User: The target is a DUF2922 domain-containing protein from Bacillaceae.

Target sequence: MAKTLELQFDTRDNKPFSITLSDPVEPVNPAAIAAAMEAIIAQNCFTTSGGDVTAKKGARIVERNENEIVIS

Starting minibinder: DFENFDEILEEFLEEAEKLLKKKGDPELYKKQIKAFKALVDLFEIVTGKPPDEFSKEQIEEFKKLYKFILKKLE

Backbone model:
């Protein structure tokens, strides 16, 4: 079972930019995640195809589930 | 056979120092270091692990992102 945390940001030109991290610790701490995203924005350390990252947009956990069907 | 965080740190510092010598901008160099630390802190908060416990996949994700930090100098 694989989970990723997708951190979504707004950019100057409104093009999507996200940071994807594998195997996030659960339960997630929304306040800590938000603070870490704000620290990334404050450092102004990414220039994307849509320009600088300007604000938090959201965060989500993405999980892929597969169920094996026994056919014998 | 997977890379570890110490190797990433060494690579980052080497490249940042090369860019510092090329551009001569110590304030930008300091900003790069702070940005790298913010990225480490992000990964520690999200994974709940110290950097020496990051998985191979997490290390690769981190490498991808620190290259953005270095591109700010170009």
């Amino acid at each position: 079972m694989a989970k990723t945390l997708e951190l979504q940001f707004d950019t100057r030109d409104n093009k999507p930019f996200s940071i994807t991290l594998s195997d996030p610790v659960e339960p997630v701490n929304p306040a800590a995640i938000a603070a870490a995203m704000e620290a990334i924005i404050a450092q102004n350390c990414f220039t994307t195809s849509g320009g600088d990252v300007t604000a938090k947009k959201g965060a989500r956990i993405v999980e892929r589930n597969e169920n094996e069907i026994v056919i014998s | 056979d997977f890379e570890n965080f110490d190797e990433i740190l060494e690579e980052f510092l080497e490249e940042a120092e090369k860019l510092l010598k090329k551009k001569g901008d110590p304030e930008l160099y300091k900003k790069q270091i702070k940005a790298f630390k913010a990225l480490v802190d992000l990964f520690e908060i999200v994974t709940g692990k110290p950097p020496d416990e990051f998985s191979k996949e997490q290390i690769e994700e981190f490498k991808k992102l620190y290259k953005f930090i270095l591109k700010k100098l170009e």

Advisor: All structures and outcomes here are computed predictions, untested by experiment.

User: Binder A38 only grazes target I40 and Q43. Is binding impaired by A to I at position 38?

Advisor: No, predicted binding is preserved. Isoleucine rests against target A39 and Q43, but the added contact seems to bring little. The start remains the parent sequence.

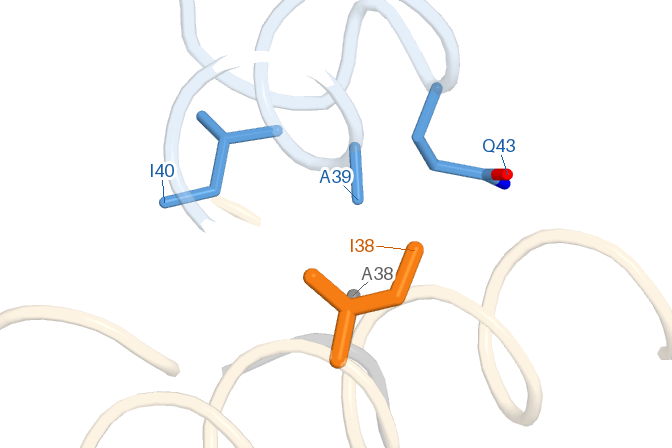
A to I at position 38, old side chain gray and new orange, with target A39, I40 and Q43 in blue. Each close-up shows one of several predicted models, with close polar atoms joined by dashes; the text follows the consensus of the predictions, so the two can differ.

User: Binder Q58 touches target S22 and hydrogen-bonds to its backbone. Determine whether binding rises after Q to Y at position 58.

Advisor: No, it is predicted to fall. Tyrosine keeps that bond and reaches target L21, but binder E61 loses its hold on target L21 and S22, perhaps displaced by the ring.

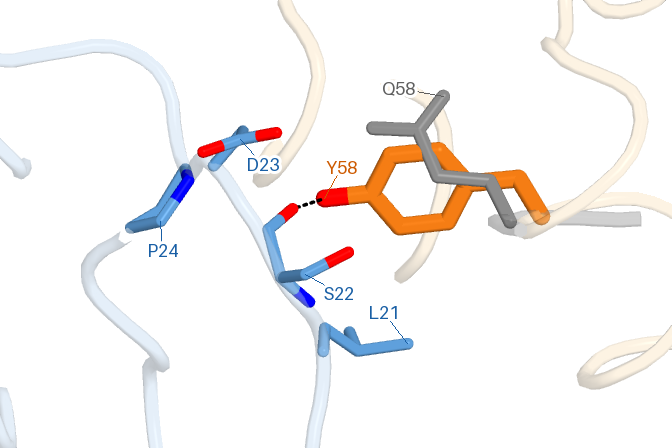
Q to Y at position 58, with target L21, S22 and D23.

User: Binder F68 lies against target F46. Does F to Y at position 68 make a better binder?

Advisor: No, it is predicted to be much the same. Tyrosine touches target F17 as well, while binder K72 loses target F46, possibly an even trade.

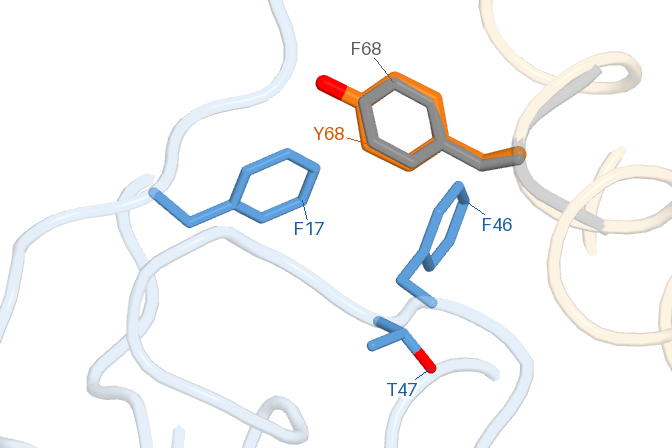
F to Y at position 68, with target F17 and F46.

User: Binder I45 touches target A32, while binder K72 contacts target N44 through T47 and forms a salt bridge with D52. Would a variant with I to K at position 45 and K to R at position 72 beat the parent sequence?

Advisor: Probably not; they are predicted to be even. Lysine only skims the target, while arginine keeps the salt bridge and hydrogen-bonds to target N44, F46 and T47. Retaining that charge may help.

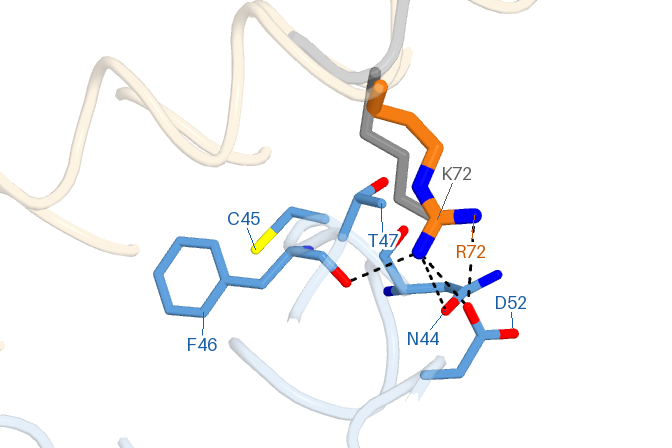
K to R at position 72, with target N44, T47 and D52.

User: Binder G48, in a loop, brushes target V25. Is my colleague right that G to W at position 48 weakens binding?

Advisor: Yes, the prediction agrees. Tryptophan makes fuller contact with target V25, so the cost may lie in losing glycine's backbone freedom in the loop.

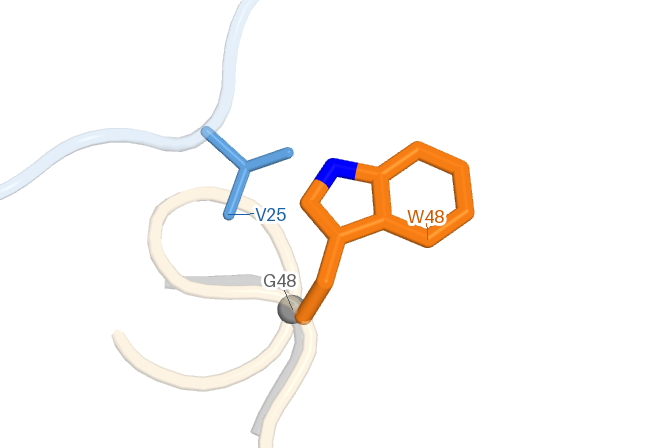
G to W at position 48, with target V25.

User: Returning to binder F68, against target F46, is binding impaired by F to W at position 68?

Advisor: No, it is expected to hold. Tryptophan adds contact with target F17 and a hydrogen bond to the T47 backbone, but a larger ring apparently offers no net advantage.

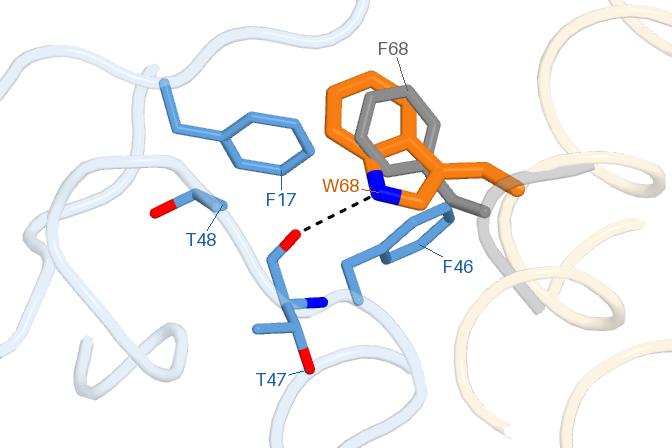
F to W at position 68, with target F17, F46 and T47.

User: Binder Q58 bonds to the backbone of target S22. Determine whether binding rises after Q to S at position 58.

Advisor: No, predicted binding stays flat. Serine hardly reaches target S22, though a new hydrogen bond from binder S55 to target D23 may compensate.

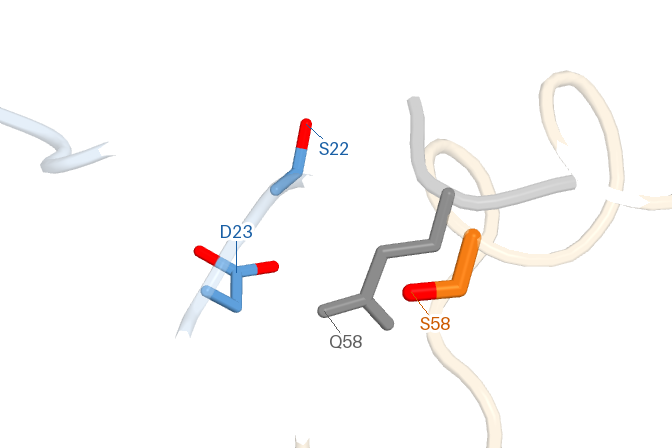
Q to S at position 58, with target S22 and D23.

User: Binder A35 meets target C45, and binder F68 meets target F46. Do A to S at position 35 and F to L at position 68 make a better binder?

Advisor: Yes, they are predicted to, and this becomes the parent sequence. Both contacts persist, binder I69 reaches target F46, and binder K31 and K72 gain hydrogen bonds to target Q43 and N44, respectively. The helices may settle more snugly, though neither edit can be credited alone.

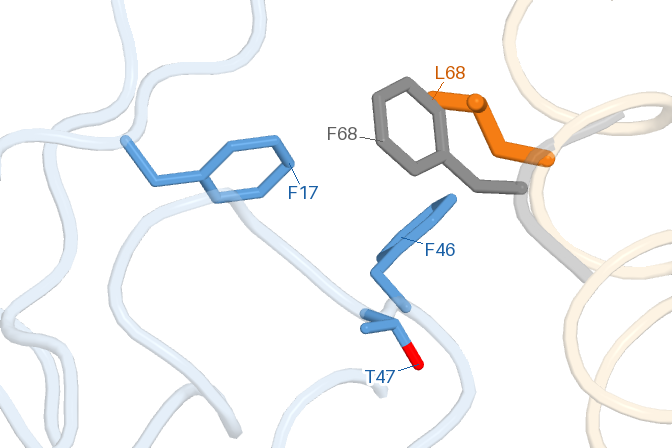
F to L at position 68, with target F17, F46 and T47.

User: Binder K72 now touches target N44, C45 and F46 and pairs with D52. If built, would the variant with K to R at position 72 beat the parent sequence?

Advisor: Probably not; modelled binding is even. Arginine contacts target C45, F46 and T47 and keeps the salt bridge, suggesting either positive side chain serves.

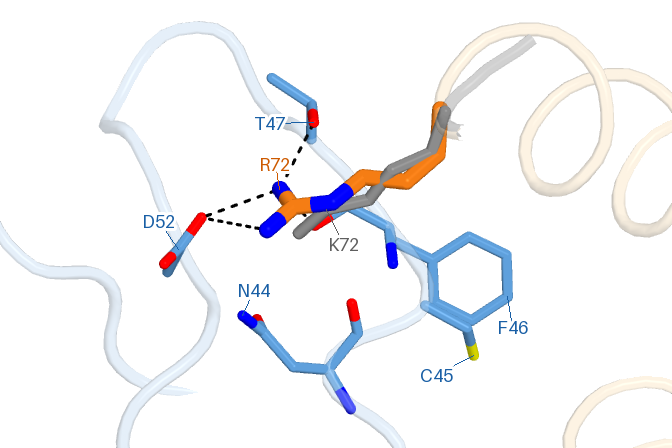
K to R at position 72, with target C45, T47 and D52.

User: Binder L42 nestles among target L7, I19, A36 and I40, and binder K72 pairs with target D52. My colleague expects poorer binding from L to R at position 42 with K to A at position 72. Do you?

Advisor: Yes, predicted binding is far weaker. Arginine retains only target A36, and alanine loses the salt bridge and hydrogen bonds. A charge in a hydrophobic patch is probably costly, but either edit could be responsible.

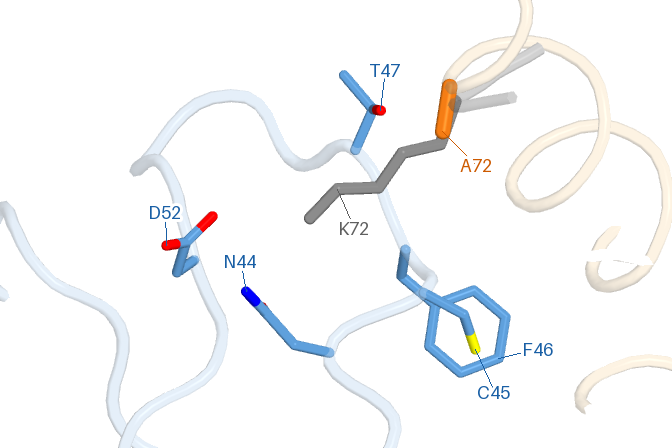
K to A at position 72, with target C45, T47 and D52.

User: Binder F62 has no lasting contact with the target. Is binding impaired by F to I at position 62?

Advisor: Not at all; predicted binding is enhanced, and the edit joins the parent sequence. Isoleucine makes no lasting contact either, but binder S35 gains a hydrogen bond to target Q43, and binder L42 reaches target L21. The effect may come through packing within the binder.

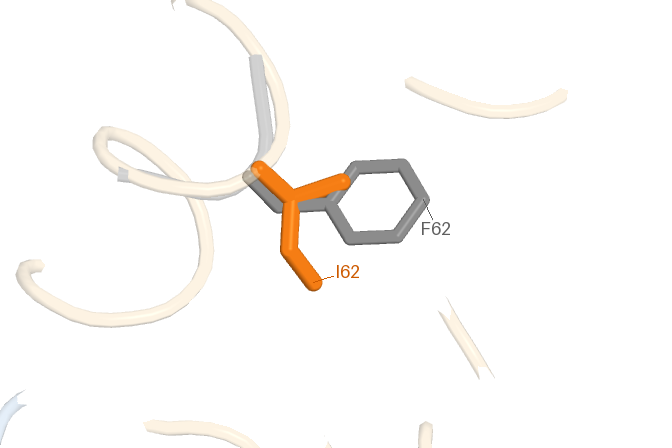
F to I at position 62, with no target residue near enough to draw.

User: Binder E61 lies against target L21 and S22 and hydrogen-bonds to the latter. Determine whether binding rises after E to D at position 61.

Advisor: No, computed binding falls. Aspartate keeps the hydrogen bonds but loses the packing, so glutamate's extra length probably matters.

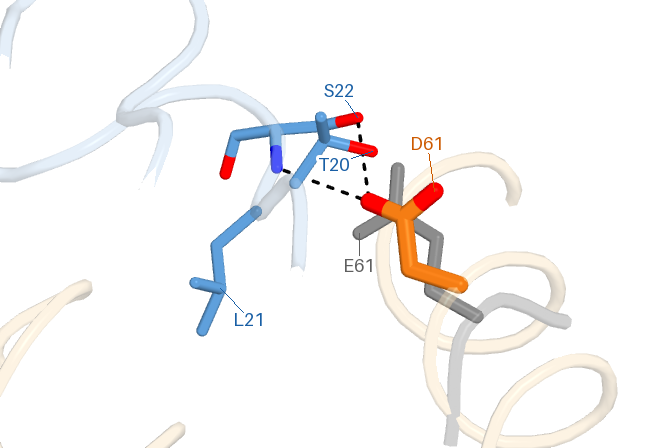
E to D at position 61, with target T20, L21 and S22.

User: Binder L39 scarcely reaches target I40. Does L to F at position 39 make a better binder?

Advisor: No, a far worse one is predicted. The ring presses against target I40, and binder S35 loses its bond to target Q43. The extra bulk may shift the helix.

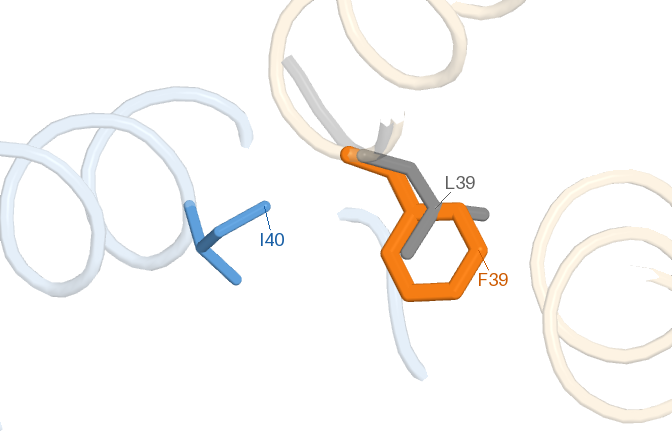
L to F at position 39, with target I40.

User: Binder K34 grazes target Q43, and binder I45 touches target A32 and I33. Would K to N at position 34 with I to T at position 45 beat the parent sequence?

Advisor: Probably not; the predictions are level. Asparagine still grazes target Q43 and threonine keeps target A32, suggesting these positions are tolerant.

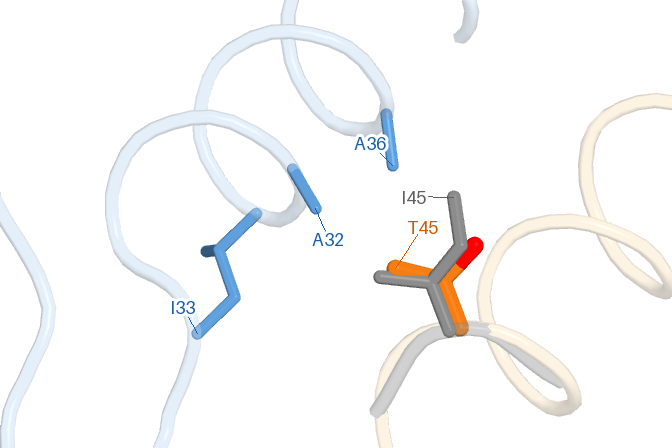
I to T at position 45, with target A32, I33 and A36.

User: Binder L68 rests on target F46. Is it true, as my colleague thinks, that L to P at position 68 weakens binding?

Advisor: Yes, according to the prediction. Proline only brushes target C45 and F46, and it probably distorts the binder's third helix.

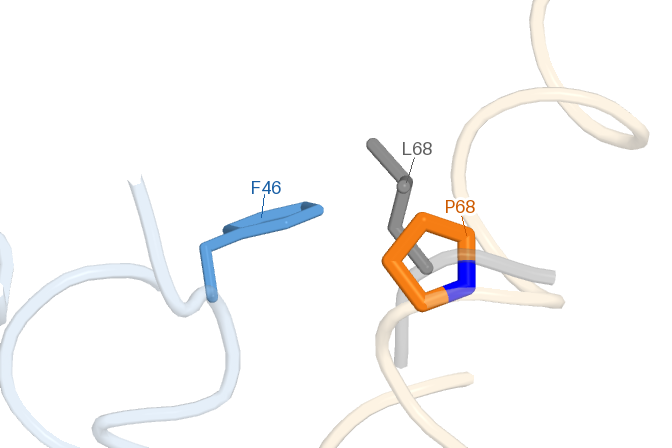
L to P at position 68, with target F46.

User: Binder L39 makes only glancing contact with target I40. Is binding impaired by L to I at position 39?

Advisor: Yes, predicted binding is impaired. Isoleucine gains contact with target F46, which doesn't explain the decline. Together with the phenylalanine trial, this suggests leucine's shape fits best.

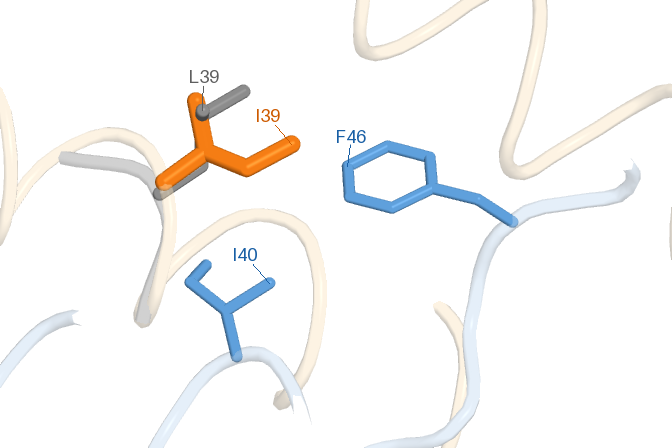
L to I at position 39, with target I40 and F46.

User: Binder S35 hydrogen-bonds to target Q43 and touches C45, while binder A38 skims target A39, I40 and Q43. Determine whether binding rises after S to L at position 35 and A to V at position 38.

Advisor: No, it is predicted to fall steeply. Leucine touches the same residues but cannot make serine's bond, valine only grazes target Q43, and binder K31 loses its bond there. Crowding is plausible, though the edits' effects can't be separated.

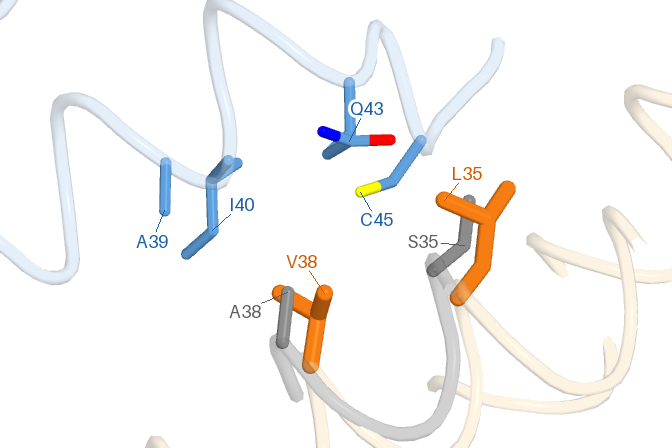
S to L at position 35 and A to V at position 38, with target Q43 and C45.

User: Binder L65 sits against target I19 and F46. Does L to W at position 65 make a better binder?

Advisor: No, a much worse one, by prediction. Tryptophan adds target F17 and a bond to the T20 backbone, yet binder S35 loses its bond to target Q43. The large ring may disturb how the binder sits.

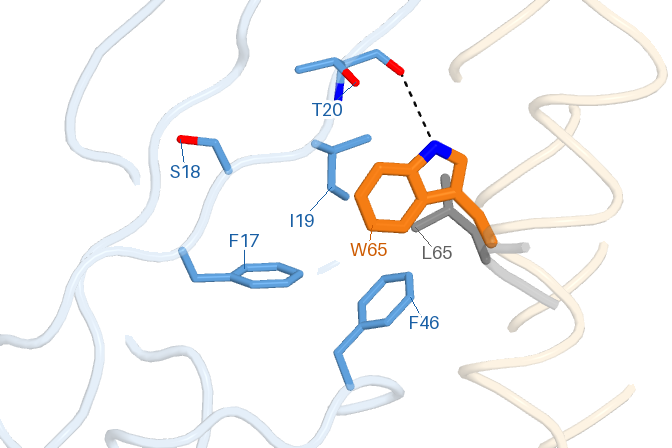
L to W at position 65, with target F17, I19, T20 and F46.

User: Binder Q58 bonds to target S22, and binder L65 touches target I19 and F46. Would Q to A at position 58 with L to F at position 65 beat the parent sequence?

Advisor: Probably not; it is expected to fall far short. Alanine loses contact, phenylalanine adds target F17, and binder L42 and E61 both lose target L21. The tryptophan trial suggests bulk at position 65 hurts, but alanine may contribute.

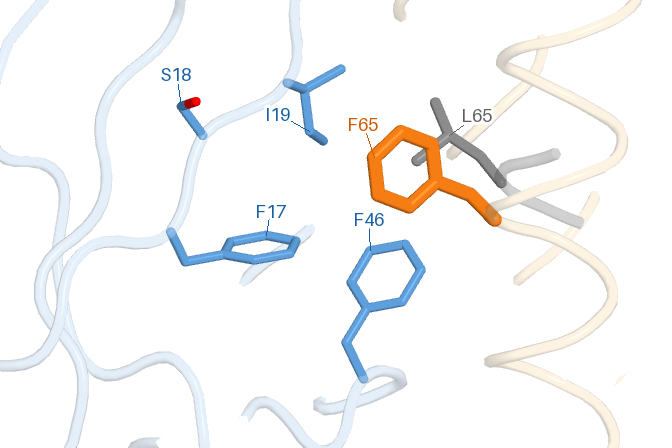
L to F at position 65, with target F17, I19 and F46.

User: Which design is best overall, and what does this target want?

Advisor: The best carries A to S at position 35, F to I at position 62 and F to L at position 68. It is predicted to bind far better than the start, with a confidently modelled interface.

Final sequence: DFENFDEILEEFLEEAEKLLKKKGDPELYKKQIKSFKALVDLFEIVTGKPPDEFSKEQIEEIKKLYKLILKKLE

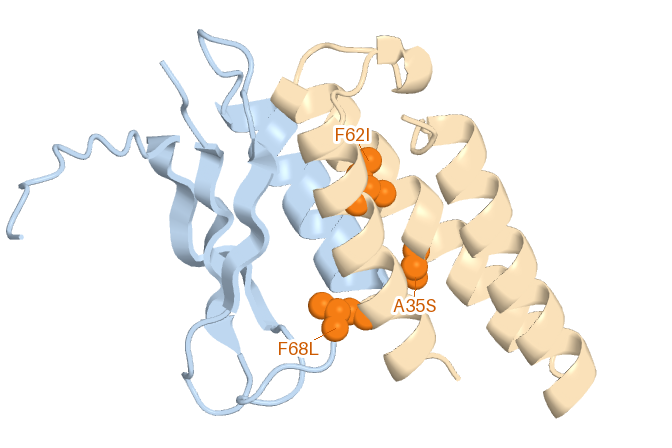
The final complex, target pale blue and binder pale orange, with changed side chains as orange spheres.

The predictions favor a hydrophobic center of moderately sized side chains. Binder L42 meets target L7, I19, L21 and A36, binder F43 and V46 also cover target L21, and binder L65, L68 and I69 gather around target F46. Leucine is preferred at binder position 39, and isoleucine over phenylalanine at 62, despite little direct contact.

Around that center, they favor a small polar serine at 35 beside target Q43, glutamate at 61 for target L21 and S22, and lysine or arginine at 72 for target D52.

They argue against aromatic rings at binder positions 39, 48, 58 and 65, a shorter acid at 61 and proline at 68. Enlarging 35 and 38 together also fares badly, as does adding charge at 42 while removing it at 72. Extra contacts alone are a poor guide to predicted binding.